Student: The target is a DUF4286 domain-containing protein from Sphingomonadaceae: MANYILVVLTNAQPGRDDDFNAWYDDVHLRDVCAVPGILAARRYMAAPIQPAPDGARWRYLAIYEIETDNLQGVMDEMNARAGTDQMFVSDSLDVAGACATVFGAFSEQG

The starting antibody Fv is: VH: EVQLVESGGGLVQPGGSLRLSCAASGFTLSSHDMHWVRQAPGQGLEWVAYISSSGSTTSYADSVKGRFTISADTSKNTAYLQMNSLRAEDTAVYYCARNPNPKVWIFNLRAMDYWGQGTLVTVSS VL: DIQMTQSPSSLSASVGDRVTITCRASQSISIYLAWYQQKPGKAPKLLIYSASILQSGVPSRFSGSRSGTDFTLTISSLQPEDFATYYCQQFDGRSFLWTFGQGTKVEIK

In silico complex, binder last:
Amino acid sequence: MANYILVVLTNAQPGRDDDFNAWYDDVHLRDVCAVPGILAARRYMAAPIQPAPDGARWRYLAIYEIETDNLQGVMDEMNARAGTDQMFVSDSLDVAGACATVFGAFSEQG
Amino acid sequence: EVQLVESGGGLVQPGGSLRLSCAASGFTLSSHDMHWVRQAPGQGLEWVAYISSSGSTTSYADSVKGRFTISADTSKNTAYLQMNSLRAEDTAVYYCARNPNPKVWIFNLRAMDYWGQGTLVTVSS
Amino acid sequence: DIQMTQSPSSLSASVGDRVTITCRASQSISIYLAWYQQKPGKAPKLLIYSASILQSGVPSRFSGSRSGTDFTLTISSLQPEDFATYYCQQFDGRSFLWTFGQGTKVEIK
């Protein structure tokens, strides 16, 4: 078993943040966490203070914790469910601007 | 360069069977969902079949369900459409097409970015 | 099952014209609508996916928009190479099926 995080950076479509957050919180987190190997999820919003003068490029962050001996299988299952009844995708999501990356555990500071 | 090349089309009698092949190059078949789409002479496009990149999920149009089977052989980088109990209304050019499905769910477009040239199937007495 | 009603079935236009083509879904299909161009004797070519996102390499004169279950493909200034047949395509996650519209043939006036 190895540990990973899936980092998903998103914006809502213009004027759709309330719909986006309702979908994400009430539906999407549950659907993603139902995929075998995904243990938990946490959501964050861009803070009003940022180190870059241009501010944050994405307003929303979701971090999913993954424990699996088959990362490809977790990714395949997510891909297969996306857009189906098992993982409804709201039209409030700005798909074009979204970014997702998986990181493996590398080092720790205890 | 991404390419899809269909083969196996031809003339077949009603009730007959035919197996179409879709040879992929420029990408690995195991990384993309695949489709078959057909077009009868002078008519529009009709979606026929889908197979997921893992091969575990398939879906068929009602018009072909129970008669057609989509499959894939990743060792040959080739998808197939087995067509049984053929009818005159199955006469069409058959295209295979690729879903540009990366390994992350948010990029599953449920669309078809590359298409083969098509192979003609004629079902006639 | 989701029915896709594409209109018009054909139209005549001149180079430089603004052209609009509409697809209506019988039920909500979220973001899963794509537009394709097909020239005679050729395979279809993807133009737009997710209702409004332009496929790489497609000229910026093509755009897609959505209003509820009504989806529109717009060509802002028609060029000679744009005379073709256009299809919309939807994916329905409830039934796990894909459906094409009937097509719109764009002809030179």

Where does it sit?

Tutor: Against the target's helix around N79, the following loop from A82 to L93, and V95 and A96. Antibody residues are marked VH or VL and numbered sequentially along each chain; unmarked residues are the target's. All structures and binding effects here are computed, not measured.

Student: What does VL G93S+R94M do?

Tutor: Both lie in CDR-L3, where VL G93 makes a backbone-to-backbone hydrogen bond with D85 and VL R94 rests against that aspartate. Predicted affinity is far lower, and the antibody finds no reliable placement. Losing glycine's flexibility or the positive charge beside D85 could each contribute.

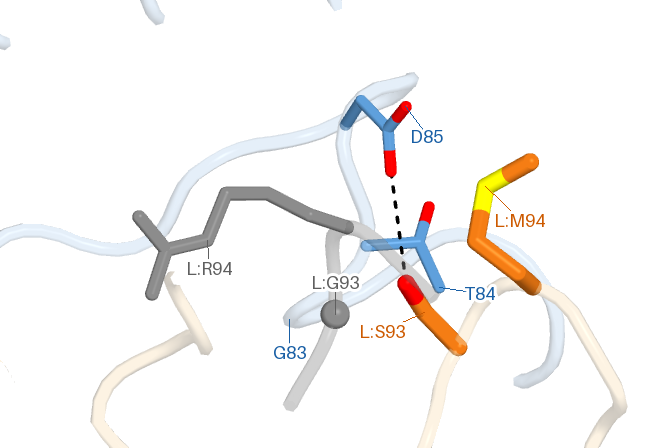
VL G93S+R94M near G83, T84 and D85, with old side chains gray, new ones orange and target residues blue. In every panel, a dashed line is a polar contact in that particular model; the description keeps to bonds found in a majority of the models.

Student: And VL F91R+R94K?

Tutor: VL F91, also in CDR-L3, lies against G83, and VL R94 against D85. The variant is greatly inferior by the score, with no dependable binding mode. Lysine keeps the charge, but may not reproduce arginine's shape, and the exposed backbone at G83 may prefer a flat ring.

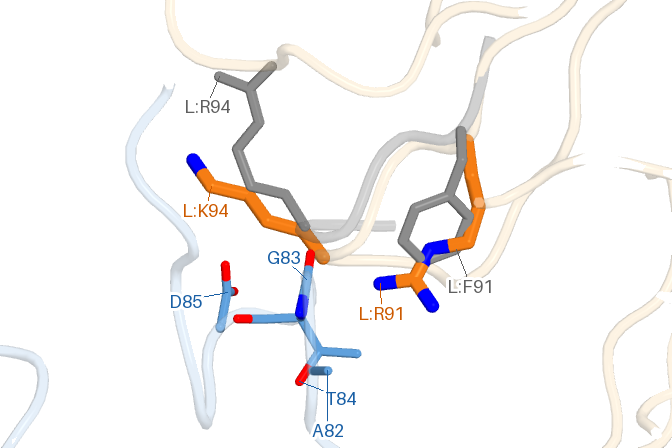
VL F91R+R94K, overlaid on the baseline pose, near A82 to D85.

Student: What about VH I106V+VL G93S?

Tutor: VH I106 in CDR-H3 grazes V95, and VL G93 bonds to the D85 backbone. The predicted effect is negative. The valine makes only light contacts, and the serine meets T84 instead of D85. CDR-H2 gains hydrogen bonds to D76 and N79, but contacts with A80, G83 and A96 disappear, apparently a poor exchange.

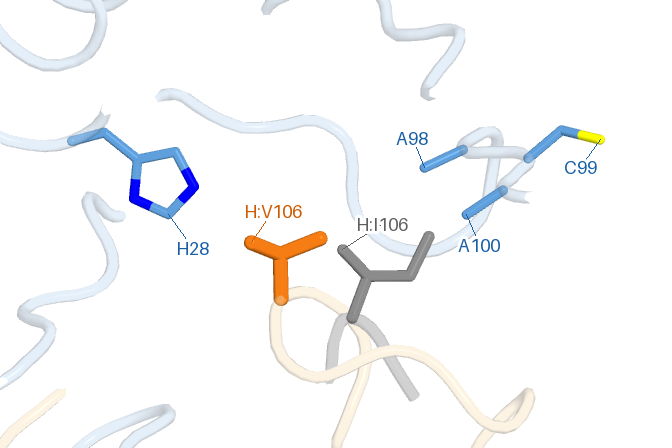
VH I106V with H28, A98, C99 and A100.

Student: How does VL G93T+F96N fare?

Tutor: Here VL G93 again holds the D85 backbone, while VL F96 in CDR-L3 covers T84. Predicted affinity falls sharply, and the placement becomes uncertain. Branched threonine may strain the loop, and asparagine offers little nonpolar surface for T84.

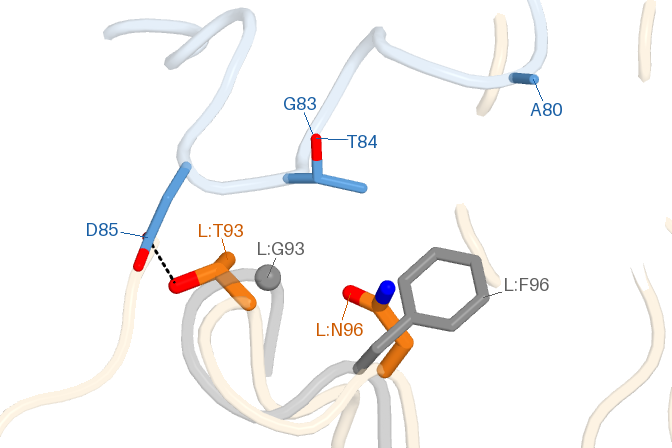
VL G93T+F96N near A80, G83, T84 and D85.

Student: What happens with VH K103V+W105T?

Tutor: In CDR-H3, VH K103 has no consistent target contact, while VH W105 leans on H28 and M78. This variant is superior by the score and becomes the baseline. The valine has no stable partner either, and the threonine only brushes N79, so these contacts don't explain the gain. Perhaps the loop settles more easily without the bulky indole.

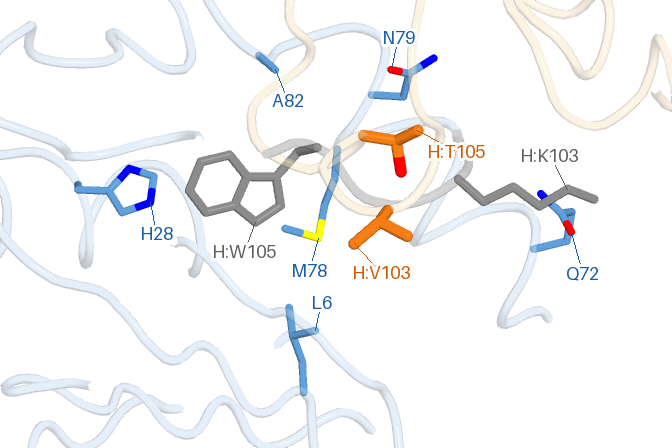
VH K103V+W105T near H28, M78 and N79.

Student: And VL I53M+G93E on that baseline?

Tutor: VL I53 in CDR-L2 sits against A96, and VL G93 now only skims G83, T84 and D85. The predicted effect is strongly negative, leaving no trustworthy pose. Glutamate could crowd the loop and repel D85, though the methionine may share the blame.

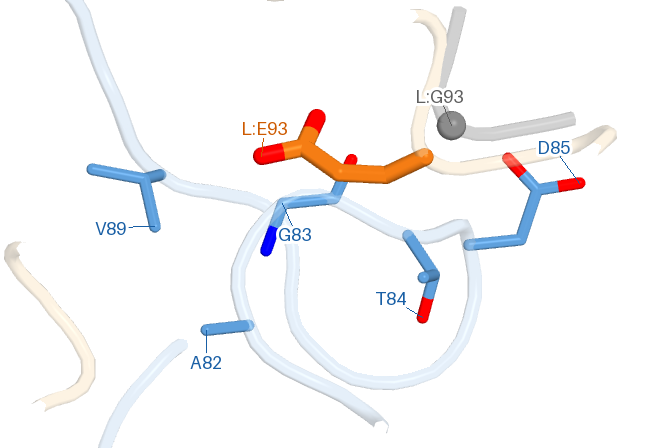
VL G93E, overlaid on the baseline pose, near G83, T84 and D85.

Student: What does VL I53F+R94Y give?

Tutor: These replace the side chains touching A96 and D85, respectively. Predicted affinity is much lower. The phenylalanine reaches Q13, D94, V95 and A96, but the tyrosine finds no lasting partner. The antibody shifts, parting VH I106 from M78 and VH F107 from V95, so the ring's extra contacts may come at the expense of the overall fit.

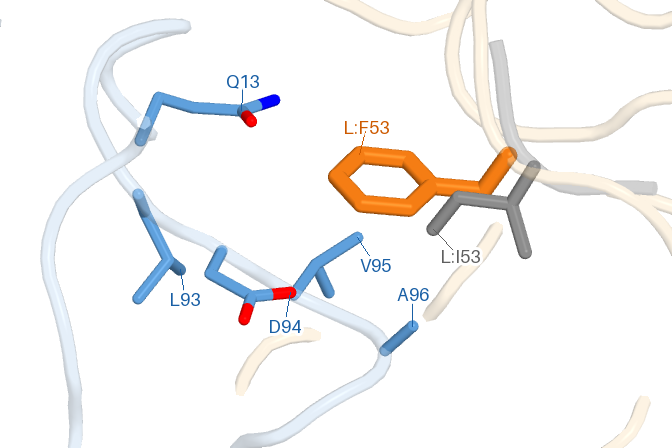
VL I53F with Q13, D94, V95 and A96.

Student: How about VH N108R+VL Y32R?

Tutor: VH N108 in CDR-H3 hydrogen-bonds to N79, and VL Y32 in CDR-L1 lies over G83 and V89. By the score, the variant is far inferior, and its position is unresolved. Long, charged arginines probably substitute poorly for a short amide and an aromatic face.

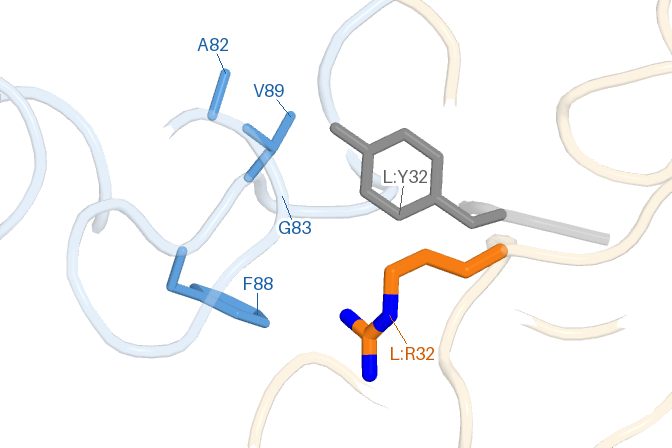
VL Y32R with A82, G83, F88 and V89.

Student: And VL I31K+F91T?

Tutor: VL I31 in CDR-L1 nestles among V89, D91 and V95, while VL F91 covers G83. The predicted effect is large and negative, with no convincing complex. Lysine could in principle pair with D91, but it brings charge beside two valines, and threonine is probably too small to cover G83.

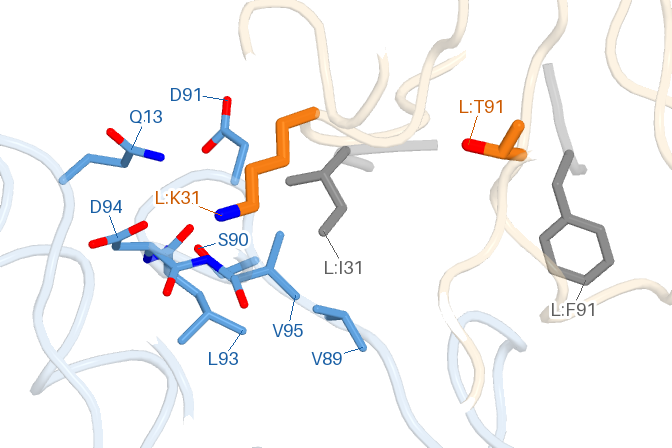
VL I31K+F91T, overlaid on the baseline pose, near V89, D91 and V95.

Student: What comes of VH Y50W+VL R94A?

Tutor: VH Y50 in CDR-H2 just reaches N79, and VL R94 lies along D85. Predicted affinity drops steeply. Tryptophan touches N79 just as lightly, whereas alanine loses D85. That suggests the arginine matters, although the larger ring could also be costly.

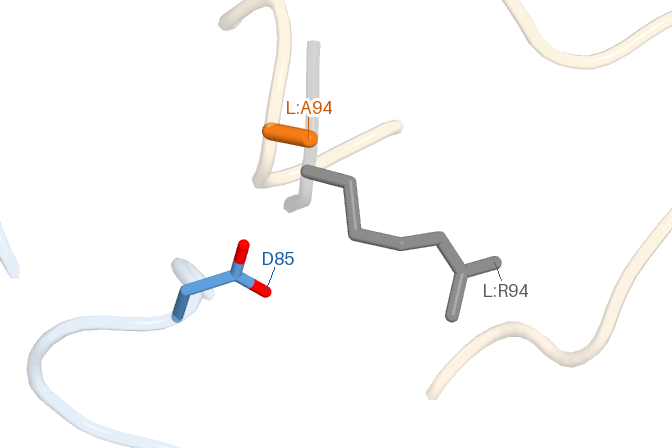
VL R94A with D85.

Student: What about VH S54N+S56Y?

Tutor: In CDR-H2, VH S54 hydrogen-bonds to D76 and VH S56 grazes it. The variant is inferior by the score, so the baseline stands. Asparagine keeps only a faint touch, and tyrosine has no regular contact. A short hydroxyl side chain seems better placed for this carboxylate.

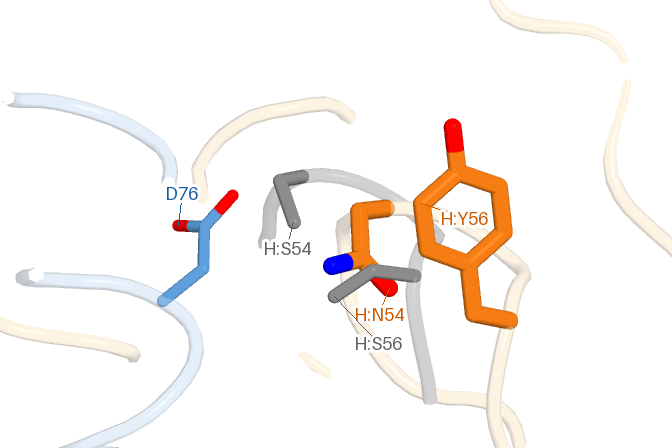
VH S54N+S56Y with D76.

Student: And VH R110W+VL I53P?

Tutor: VH R110 in CDR-H3 hydrogen-bonds to the backbone of N79 and A82, and VL I53 touches A96. The predicted effect is heavily negative, and no reliable pose emerges. Tryptophan cannot match arginine's several donors for the carbonyls at a helix end, and proline may distort CDR-L2.

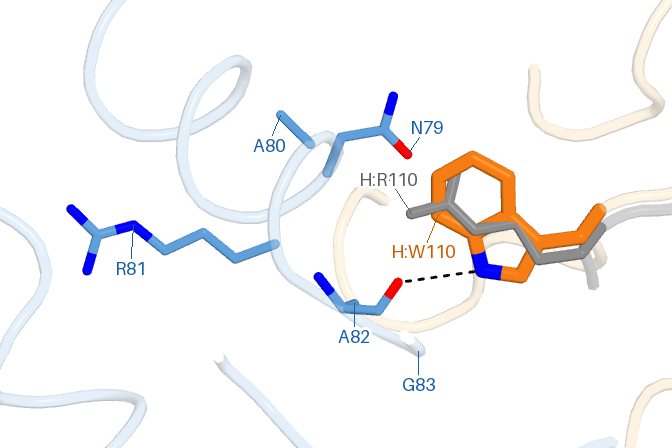
VH R110W with N79 through G83.

Student: What does VH V104T+VL F96M do?

Tutor: VH V104 in CDR-H3 brushes A98, and VL F96 rests on T84. Predicted affinity is higher, and both mutations enter the baseline. The threonine grazes A100, and the methionine keeps T84 covered. VH S54 gains packing against D76 and VL S30 a hydrogen bond to the D91 backbone, while VL I31 leaves V89. Flexible methionine may ease the fit, but neither mutation is isolated.

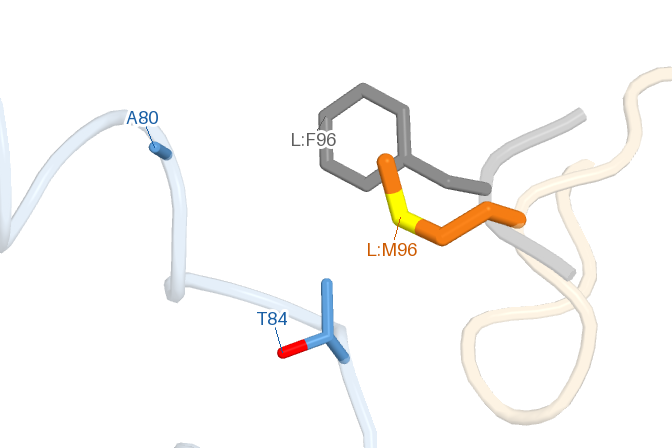
VL F96M with A80 and T84.

Student: And VH N101K+T104S?

Tutor: VH N101 in CDR-H3 has no persistent contact, and VH T104 lightly touches A100. The predicted effect is positive, making this the baseline. The serine now sits snugly against A100 in a target strand, perhaps because dropping a methyl group allows a closer approach. The lysine finds no steady partner, so its role is unclear, and VH R110 loses its bond to the N79 backbone.

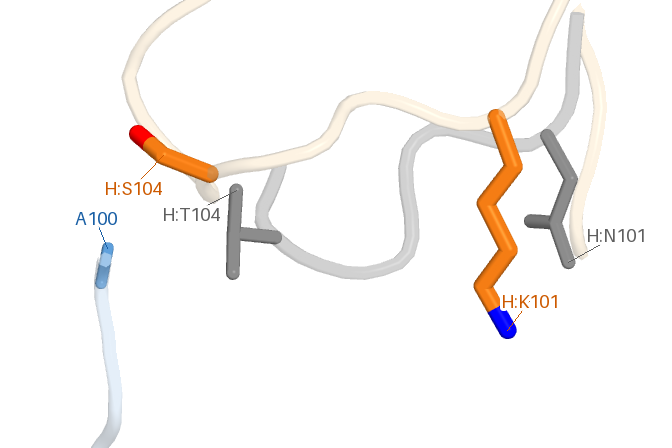
VH N101K+T104S with A100.

Student: Which design is best overall?

Tutor: That one, carrying VH N101K+K103V+V104S+W105T and VL F96M: VH: EVQLVESGGGLVQPGGSLRLSCAASGFTLSSHDMHWVRQAPGQGLEWVAYISSSGSTTSYADSVKGRFTISADTSKNTAYLQMNSLRAEDTAVYYCARNPKPVSTIFNLRAMDYWGQGTLVTVSS VL: DIQMTQSPSSLSASVGDRVTITCRASQSISIYLAWYQQKPGKAPKLLIYSASILQSGVPSRFSGSRSGTDFTLTISSLQPEDFATYYCQQFDGRSMLWTFGQGTKVEIK

It is far superior to the start by the score, with a confidently predicted interface.

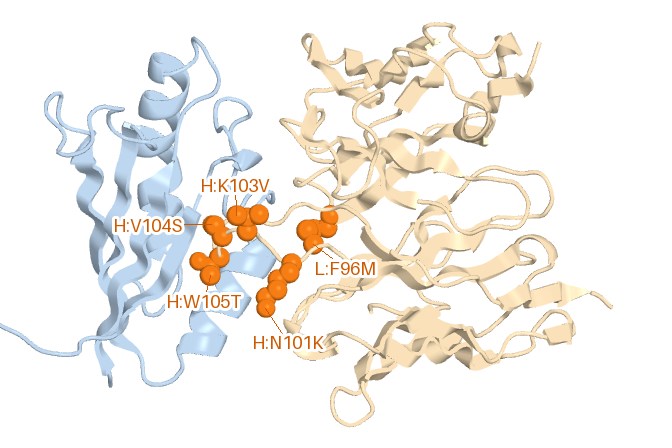
The final complex, with the target pale blue, the antibody pale orange and side chains that differ from the start as orange spheres.

Student: So what does this target want from a binder?

Tutor: The predictions favor polar partners along the helix: VH D33 and VH N108 bonding to N79, VH R110 to the A80 and A82 backbone, and a small VH S54 beside D76. In CDR-H3, they favor small VH S104 and VH T105 against A100 and M75, followed by hydrophobic VH I106 on V8 and M78, and VH F107 on L93, V95 and A98.

Along the target's loop, they favor aromatic VL Y32 and VL F91 over G83, nonpolar VL M96 on T84, and VL G93 and VL R94 at D85. VL S30 bonds to the V89 and D91 backbone, framework VL R66 forms a salt bridge with D91, and aliphatic VL I31 and VL I53 cover V95 and A96.

They argue against replacing VL G93 or VL R94, putting charges in place of the rings over G83, and enlarging the serines near D76. Since every variant pairs two mutations, these preferences remain inferences.